# Side chains at the interface of a minibinder and a HEPN domain protein

The target was a HEPN AbiU2-like domain-containing protein from Nitrobacteraceae: MSQTVTPPTAPAPPAFGHELEMFRGEEESAQQYFFGYLATQLVPARNPEVLEKMRETPMFWRTTRYALLMSAFVVLGRIFDQDPKSLHNIDKLMMAVSASIGALSRAGLQQRRVVQGMTPVDAAAYASTKYDLTTDDVRAMRKEVAKWRKVYEATYRDIRHKIFAHKSVSSADADALMAKTNIDEMKEILGFLHALYRSLFQLHSNGLMPDLTPIVFDMPPVTLGWGPSAAAEHMFREAGDLLYGTIDVE

The starting design was a 66-residue minibinder: MSKLDKLGYIDFQLNQAEEGKGKTPKQVLVEAFDADPDITTEDLVSHLGMTEKEVEEYLEENPDDR

The predicted pose of the binder on its target:
């Protein structure tokens, strides 16, 4: 067995693609955990038969709700963490976006279309109508990230104070762990994270102008038809189907 | 070509198909799965926001052809 005497120069890692994939997985998981939790709260609130069935196994559901909610906070904490030693947080994604403005530009899209088999003329025509990312756009994205980090930190602090620091998970408050206001705030935080992912993916893939308006998750689940759906909607539907399946129906 | 680039191109081709341009959605998905066995239905759901039902419906022969 032989080795090269001089190791090859390592290419720069594809920071944007890798960071976007890591971020996609994290915000997907946060959606799954939180909307799994929501199903365990909202379905029995809307259906007394499901509630009565869940009360036959109360330790399981109290523990499961707590685990789902805490898992959502663990993931969101990783996403919004600002420890310089942290890998793959949202700040690392924003650094990758800043370093990749060329690849995210109209010219970068055009080049990818040629590599993917479009003629140079067709690629130029396609790209000519597309959005061209600027450094000001990246600054605006960082500003929105900072805004939503603050919203998350305040929301988490409020929930922790009310639910975890002074009461056991088994208290009477465990069945109604969050006020509607806290639920709406969590949905908006997750909607922002999903909008950020979708905007960056669509900018890279289709040259669409970023729009960081928080995505509104469709609850009840999306009906039949074309359209993007989010992990939040998939999880809520699956957990809801499971919970409705606990009751005897004719 | 990176997985991001592959998935982005699939999404581009599906958008073109929706506008009546180029390949049909079935052709896009069949060719994508044939070209790279590491591309999965889960990838389309997770990255493109499709549902499993939508992917299955495109891969089946169009029922409207009956």
């Amino acid at each position: 067995m032989s080795q090269t005497v001089t190791p090859p120069t390592a290419p720069a890692p594809p920071a944007f693609g890798h960071e976007l994939e890591m971020f996609r997985g994290e915000e997907e998981s946060a959606q799954q955990y939180f909307f799994g939790y929501l199903a365990t709260q909202l379905v029995p609130a809307r259906n007394p038969e499901v509630l009565e069935k869940m009360r036959e196994t109360p330790m399981f559901w109290r523990t499961t709700r707590y685990a789902l909610l805490m898992s959502a906070f663990v993931v969101l904490g990783r996403i919004f963490d600002q420890d310089p030693k942290s890998l793959h947080n949202i700040d690392k994604l924003m650094m990758a976006v800043s370093a990749s403005i060329g690849a995210l530009s109209r010219a970068g899209l055009q080049q990818r279309r040629v590599v993917q088999g479009m003629t140079p003329v067709d690629a130029a025509a396609y790209a000519s109508t597309k959005y061209d990312l600027t450094t000001d756009d990246v600054r605006a994205m960082r500003k929105e990230v900072a805004k939503w980090r603050k919203v998350y930190e305040a929301t988490y602090r409020d929930i922790r104070h009310k639910i975890f620091a002074h009461k056991s998970v088994s208290s009477a408050d465990a069945d109604a762990l969050m006020a509607k206001t806290n639920i709406d705030e969590m949905k908006e935080i997750l909607g922002f994270l999903h909008a950020l992912y979708r905007s960056l993916f669509q900018l890279h893939s289709n040259g669409l102008m970023p729009d960081l308006t928080p995505i509104v998750f469709d609850m009840p689940p999306v009906t039949l038809g074309w359209g993007p759906s989010a992990a939040a909607e998939h999880m809520f539907r699956e957990a809801g189907d499971l919970l409705y399946g606990t009751i005897d129906v004719e | 070509m990176s997985k991001l680039d592959k998935l982005g191109y699939i999404d581009f081709q599906l958008n073109q198909a929706e506008e009546g341009k180029g390949k049909t959605p079935k052709q896009v998905l069949v060719e994508a799965f044939d070209a790279d066995p590491d591309i999965t239905t889960e990838d389309l759901v997770s990255h493109l926001g499709m549902t499993e039902k939508e992917v299955e419906e495109y891969l089946e022969e169009n029922p409207d052809d009956r």

The site was mostly helical. It combined the target's hydrophobic Phe16, Leu20 and Phe201 with charged residues such as Glu21, Arg24 and Glu28, polar ones such as Gln116, Gln202 and Asn206, and a loop carrying Trp226. The binder met it mainly through helices 1 and 3.

All structures and binding effects described here were predicted by computer, not measured in a laboratory. Each variant made one change to the running best, initially the starting design.

## Helices 1 and 3 and the loop beyond

Ser46Arg replaced a helix 3 serine that grazed the target's Arg24, Glu28 and Tyr197. Judged against the running best, it greatly diminished predicted binding. The binder could no longer be placed reliably, perhaps because a long, positive side chain was crowded or repelled beside Arg24.

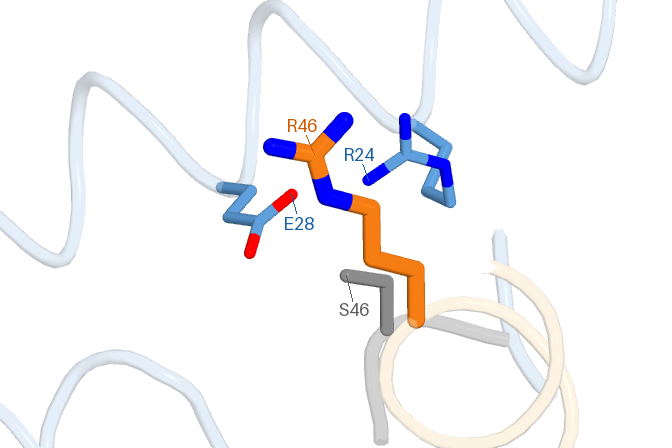
Binder Ser46Arg near target Arg24 and Glu28, with the old side chain gray, the new one orange and target residues blue. Here and below, any dashes link polar atoms that lie close in one sampled model; the text follows the consensus of the predictions, so the two can differ.

Asn15Gln lengthened a helix 1 amide that lay just within reach of the target's Asn206. With this change, engagement was expected to be impaired. Gln15 hydrogen-bonded to target Gln202, while binder Leu14 and Thr51 gained contacts with target Trp226 and His234, respectively. These gains did not explain the decline.

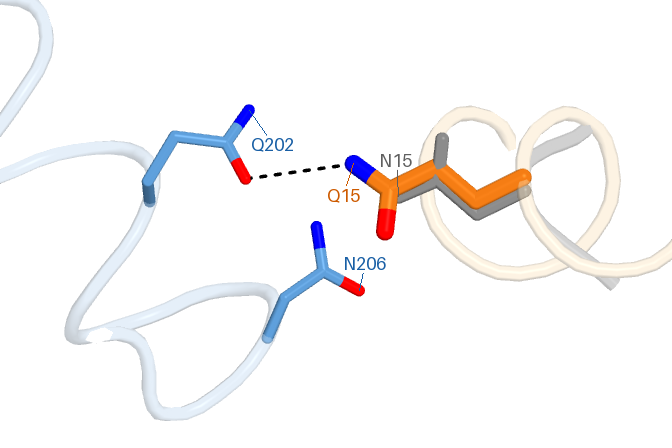
Binder Asn15Gln with target Gln202 and Asn206.

Met50Phe put a ring in place of a loop methionine that brushed the target's His234. The computed result was a large decrease in binding. Phe50 rested against target Trp226, and binder His47 added a hydrogen bond to target Tyr197. Both looked favorable, but the rigid ring may have suited the loop less well than flexible methionine.

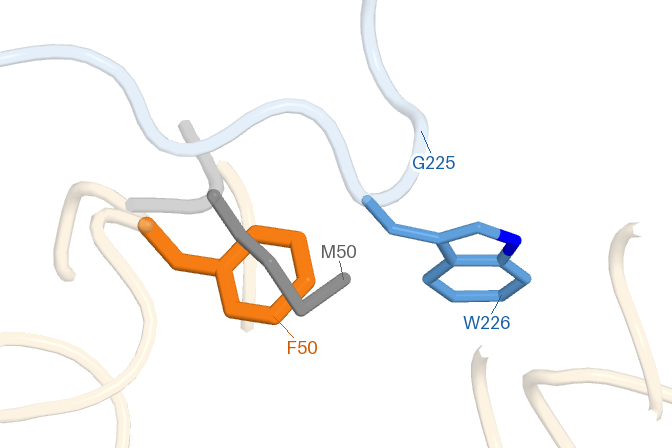
Binder Met50Phe with target Gly225 and Trp226.

His47Ile changed a helix 3 residue that hydrogen-bonded to the target's Glu21 and Arg24, lay against Arg24, and made backbone hydrogen bonds with Tyr197 and Arg198. The modelled complex was much less stable, with no dependable arrangement. Isoleucine's side chain cannot form hydrogen bonds, so it probably left the charged pair without a suitable partner.

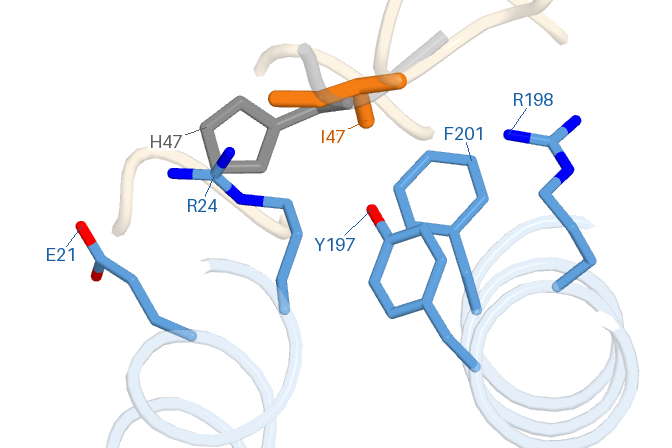
Binder His47Ile with target Glu21, Arg24, Tyr197, Arg198 and Phe201.

Tyr9Phe removed the hydroxyl from a helix 1 ring that leaned on the target's Arg113 and Gln116. Predicted affinity was reduced. Phe9 kept the Gln116 contact but lost Arg113, suggesting that a polar tip was a better match for these polar neighbors.

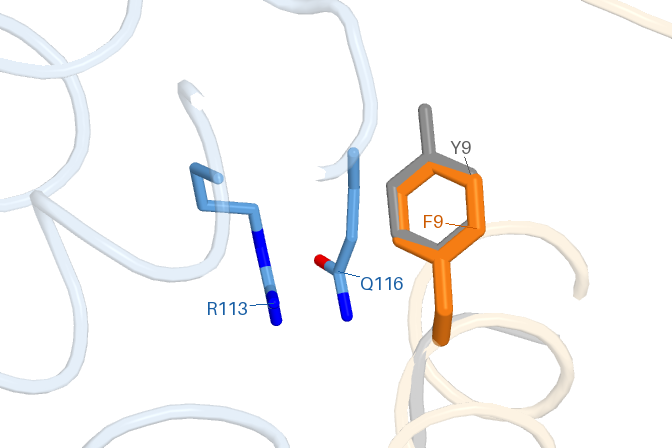
Binder Tyr9Phe with target Arg113 and Gln116.

Asp5Ile replaced a helix 1 aspartate that had a hydrogen bond to the target's His204 and a backbone hydrogen bond with Gln116. Compared with the running best, modelled binding fell sharply. No trustworthy placement emerged. Losing the carboxylate that could partner His204 was a plausible cause, as was the added branched bulk.

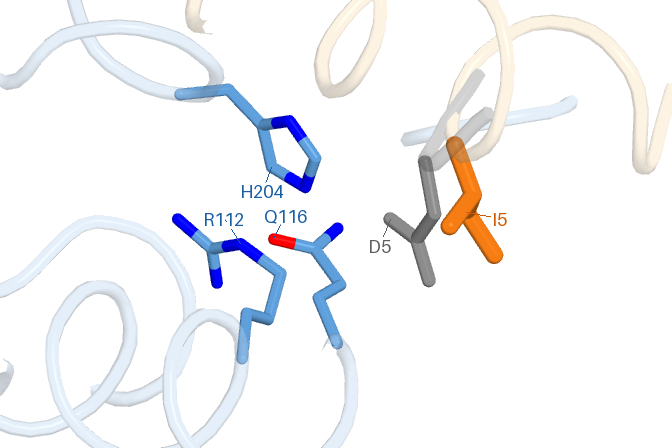
Binder Asp5Ile, laid onto the earlier design's pose, with target Arg112, Gln116 and His204.

Leu48Arg introduced a charge where helix 3 rested on the target's Phe201. Engagement was predicted to weaken. Arg48 made a backbone hydrogen bond with target Arg198 but gave up the Phe201 packing. Although contacts appeared elsewhere, binder His47 lost its bond to target Glu21. Leucine likely suited the aromatic surface better and helped position its neighbor.

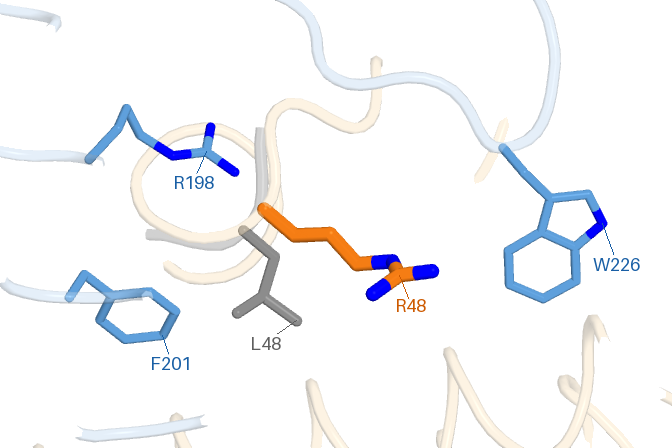
Binder Leu48Arg with target Arg198, Phe201 and Trp226.

## Helix 4 and the target's loop

Glu54Gln neutralized a helix 4 glutamate that skimmed the target's Gly225, Trp226 and Gly227. Computed binding increased, and this variant replaced the starting design as the running best. Gln54 made only a glancing contact with target Leu224, so contacts offered little explanation. A neutral amide may simply have been easier to accommodate beside this uncharged stretch of loop.

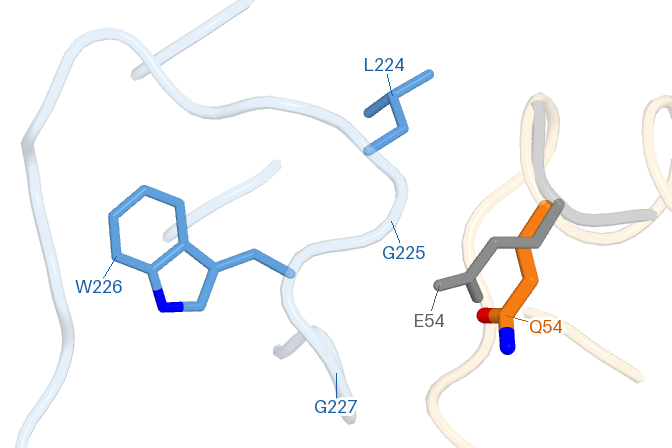
Binder Glu54Gln with target Leu224, Gly225, Trp226 and Gly227.

## Small side chains in helices 1 and 3

With Gln54 carried forward, Gly8Lys added a long side chain where helix 1 lightly touched the target's Phe201 and Ser205. The complex was predicted to be far less stable, and the binder's position became uncertain. Glycine probably allowed a close approach that left no room for lysine.

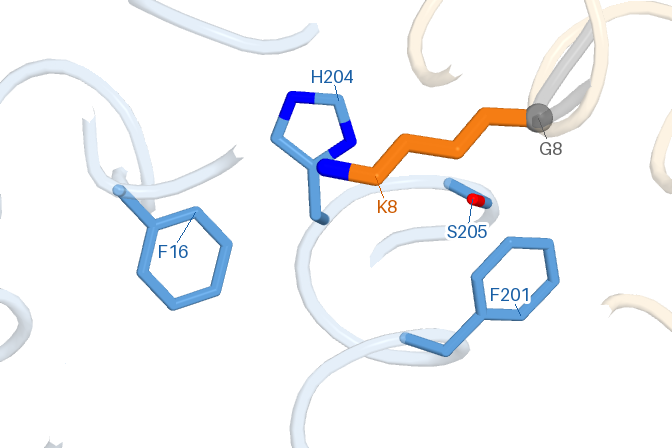
Binder Gly8Lys, laid onto the earlier design's pose, with target Phe16, Phe201, His204 and Ser205.

Ser46Gly removed the small side chain that grazed the target's Arg24, Glu28 and Tyr197. Expected affinity was greatly reduced. Gly46 kept the same faint contacts, and binder His47 gained interactions with target Tyr197 and Phe201, but binder Leu4 lost target Leu20. Glycine may have loosened helix 3. Together with the arginine result, this suggested a need for a side chain, but a small one.

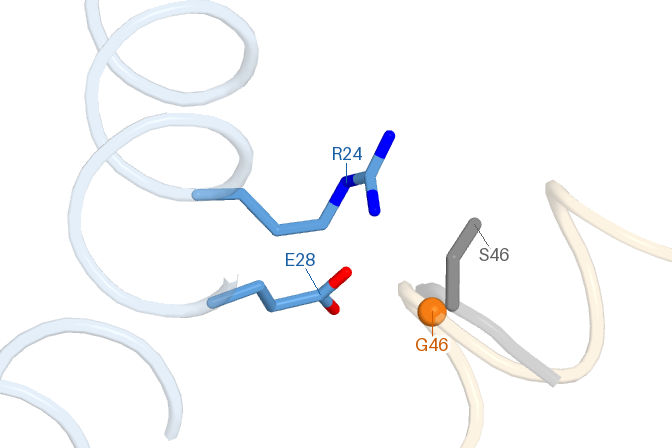
Binder Ser46Gly with target Arg24 and Glu28.

Asp5Ala trimmed the aspartate bonded to the target's His204 and Gln116. Against the running best, it gave much weaker predicted binding. The backbone bond with Gln116 survived, but the His204 bond disappeared, and among other shifts binder Asp11 lost its packing against target Phe201. Since alanine and isoleucine both fared poorly, the missing carboxylate seemed a likelier cause than bulk.

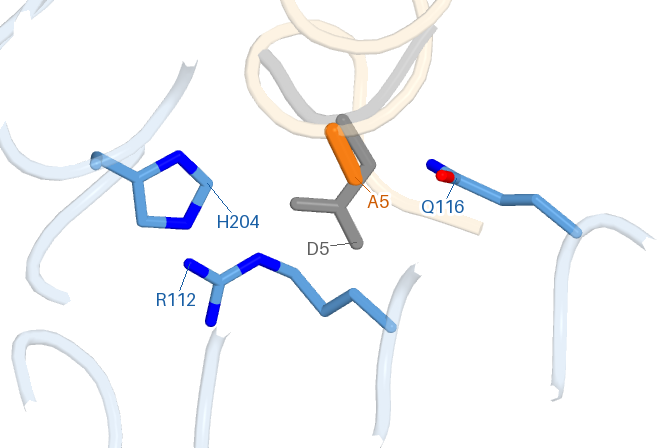
Binder Asp5Ala with target Arg112, Gln116 and His204.

## The N-terminus and the start of helix 1

Leu4Ser replaced a leucine nestled among the target's Phe16, Leu20, Phe201 and His204. With serine there, engagement was expected to be severely impaired. No convincing bound arrangement remained. A small polar side chain presumably could not fill this largely hydrophobic pocket or shield it from water.

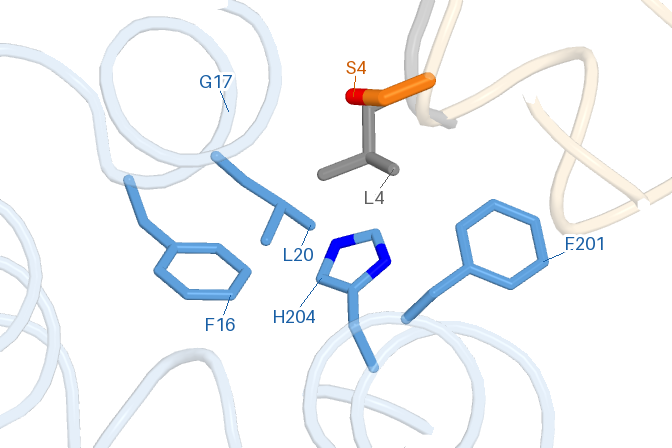
Binder Leu4Ser, laid onto the earlier design's pose, with target Phe16, Gly17, Leu20, Phe201 and His204.

Met1Leu swapped the binder's first residue, which lay against the target's Gln116, for a branched one. The prediction was a steep decrease in binding, and the binder had no reliable placement. Methionine's reach may have mattered, though its modest contact hardly explained so large an effect.

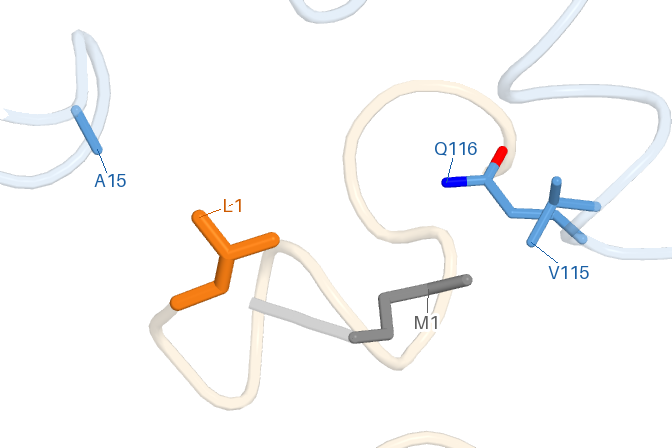
Binder Met1Leu, laid onto the earlier design's pose, with target Ala15, Val115 and Gln116.

Leu7Val shortened a helix 1 residue that only just reached the target's Phe201. The modelled complex became less stable. Val7 did settle against Phe201, but binder His47 lost its hydrogen bond to target Arg24. Valine branches close to the backbone and is less comfortable in helices, which may have shifted how the binder sat.

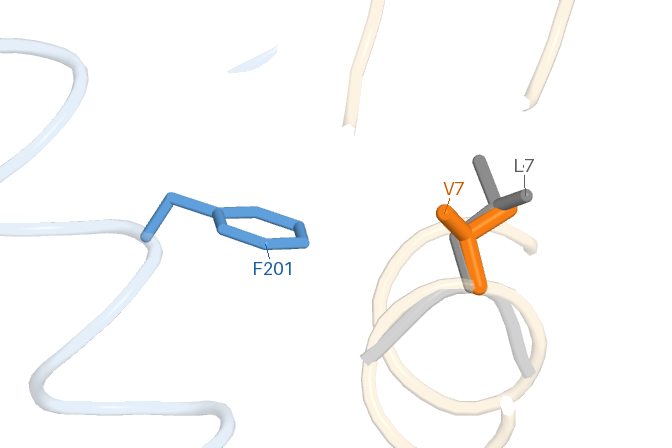
Binder Leu7Val with target Phe201.

Met1Phe substituted an aromatic ring for the methionine beside the target's Gln116. Computed affinity was much reduced, and the bound geometry was again uncertain. Neither leucine nor phenylalanine could stand in, so a slender, flexible shape perhaps mattered more than hydrophobicity alone.

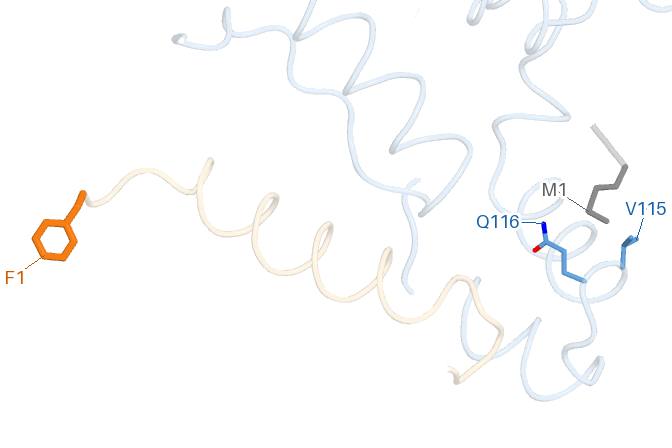
Binder Met1Phe, laid onto the earlier design's pose, with target Val115 and Gln116.

Leu7Tyr substituted an aromatic ring for the leucine at the edge of the target's Phe201. Judged against the running best, it improved predicted binding and was kept. Tyr7 lay against Phe201, binder Lys3 met target Glu21, and binder Thr51 met target Gly227. Meanwhile, binder Met1 and Tyr9 lost their packing with target Gln116 and Arg113, respectively. Valine had also reached Phe201, so the advantage probably came from offering a broader surface while leaving binder His47's bonds intact.

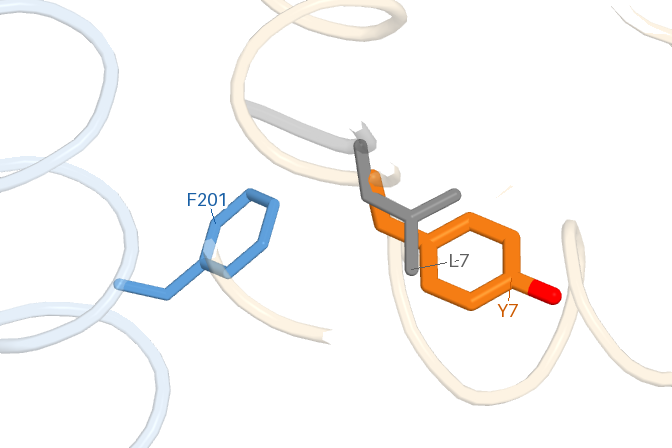
Binder Leu7Tyr with target Phe201.

## The whole interface

The overall best design combined Leu7Tyr and Glu54Gln, and was predicted to bind far better than the start, with a confidently modelled interface.

Its sequence was: MSKLDKYGYIDFQLNQAEEGKGKTPKQVLVEAFDADPDITTEDLVSHLGMTEKQVEEYLEENPDDR

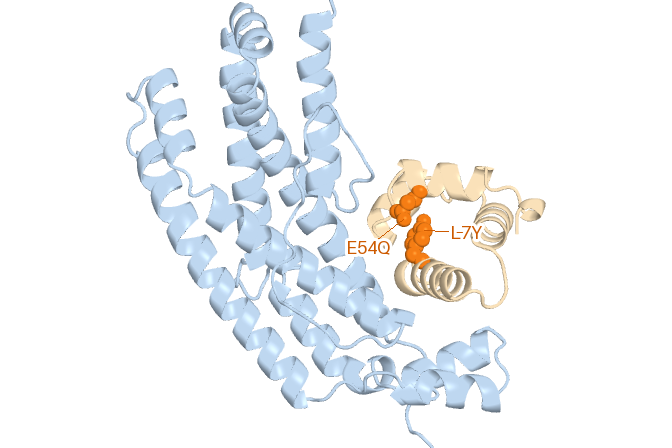
The final complex, with the target pale blue, the binder pale orange and the changed side chains, Tyr7 and Gln54, as orange spheres.

## What this target wants from a binder

The predictions favored hydrophobic packing around the target's Phe201, with binder Leu4 filling the adjacent pocket, an aromatic Tyr7 against the ring, and Gly8 apparently leaving room for close approach. Farther along helix 1, binder Asp11 bonded to target Gln202 and Asn206, and binder Phe12 rested on target Arg113, Met118 and Tyr126, though neither position was varied.

Facing the target's charged patch, they favored hydrogen-bonding side chains. In the final model, binder His47 bonded to target Glu21 and Arg24, and binder Ser46 to target Glu28. Elsewhere on the binder, they preferred tyrosine at 9, the shorter amide at 15, leucine at 48 and neutral glutamine at 54. They also favored keeping Met1, Asp5 and Met50, although none was among the final model's main contacts.

The changes to avoid, according to the predictions, were long positive side chains at binder positions 8, 46 and 48, nonpolar replacements at 5 and 47, and smaller residues at 4, 7 and 46. Extra contacts alone were a poor guide, since several variants gained them while their predicted binding fell.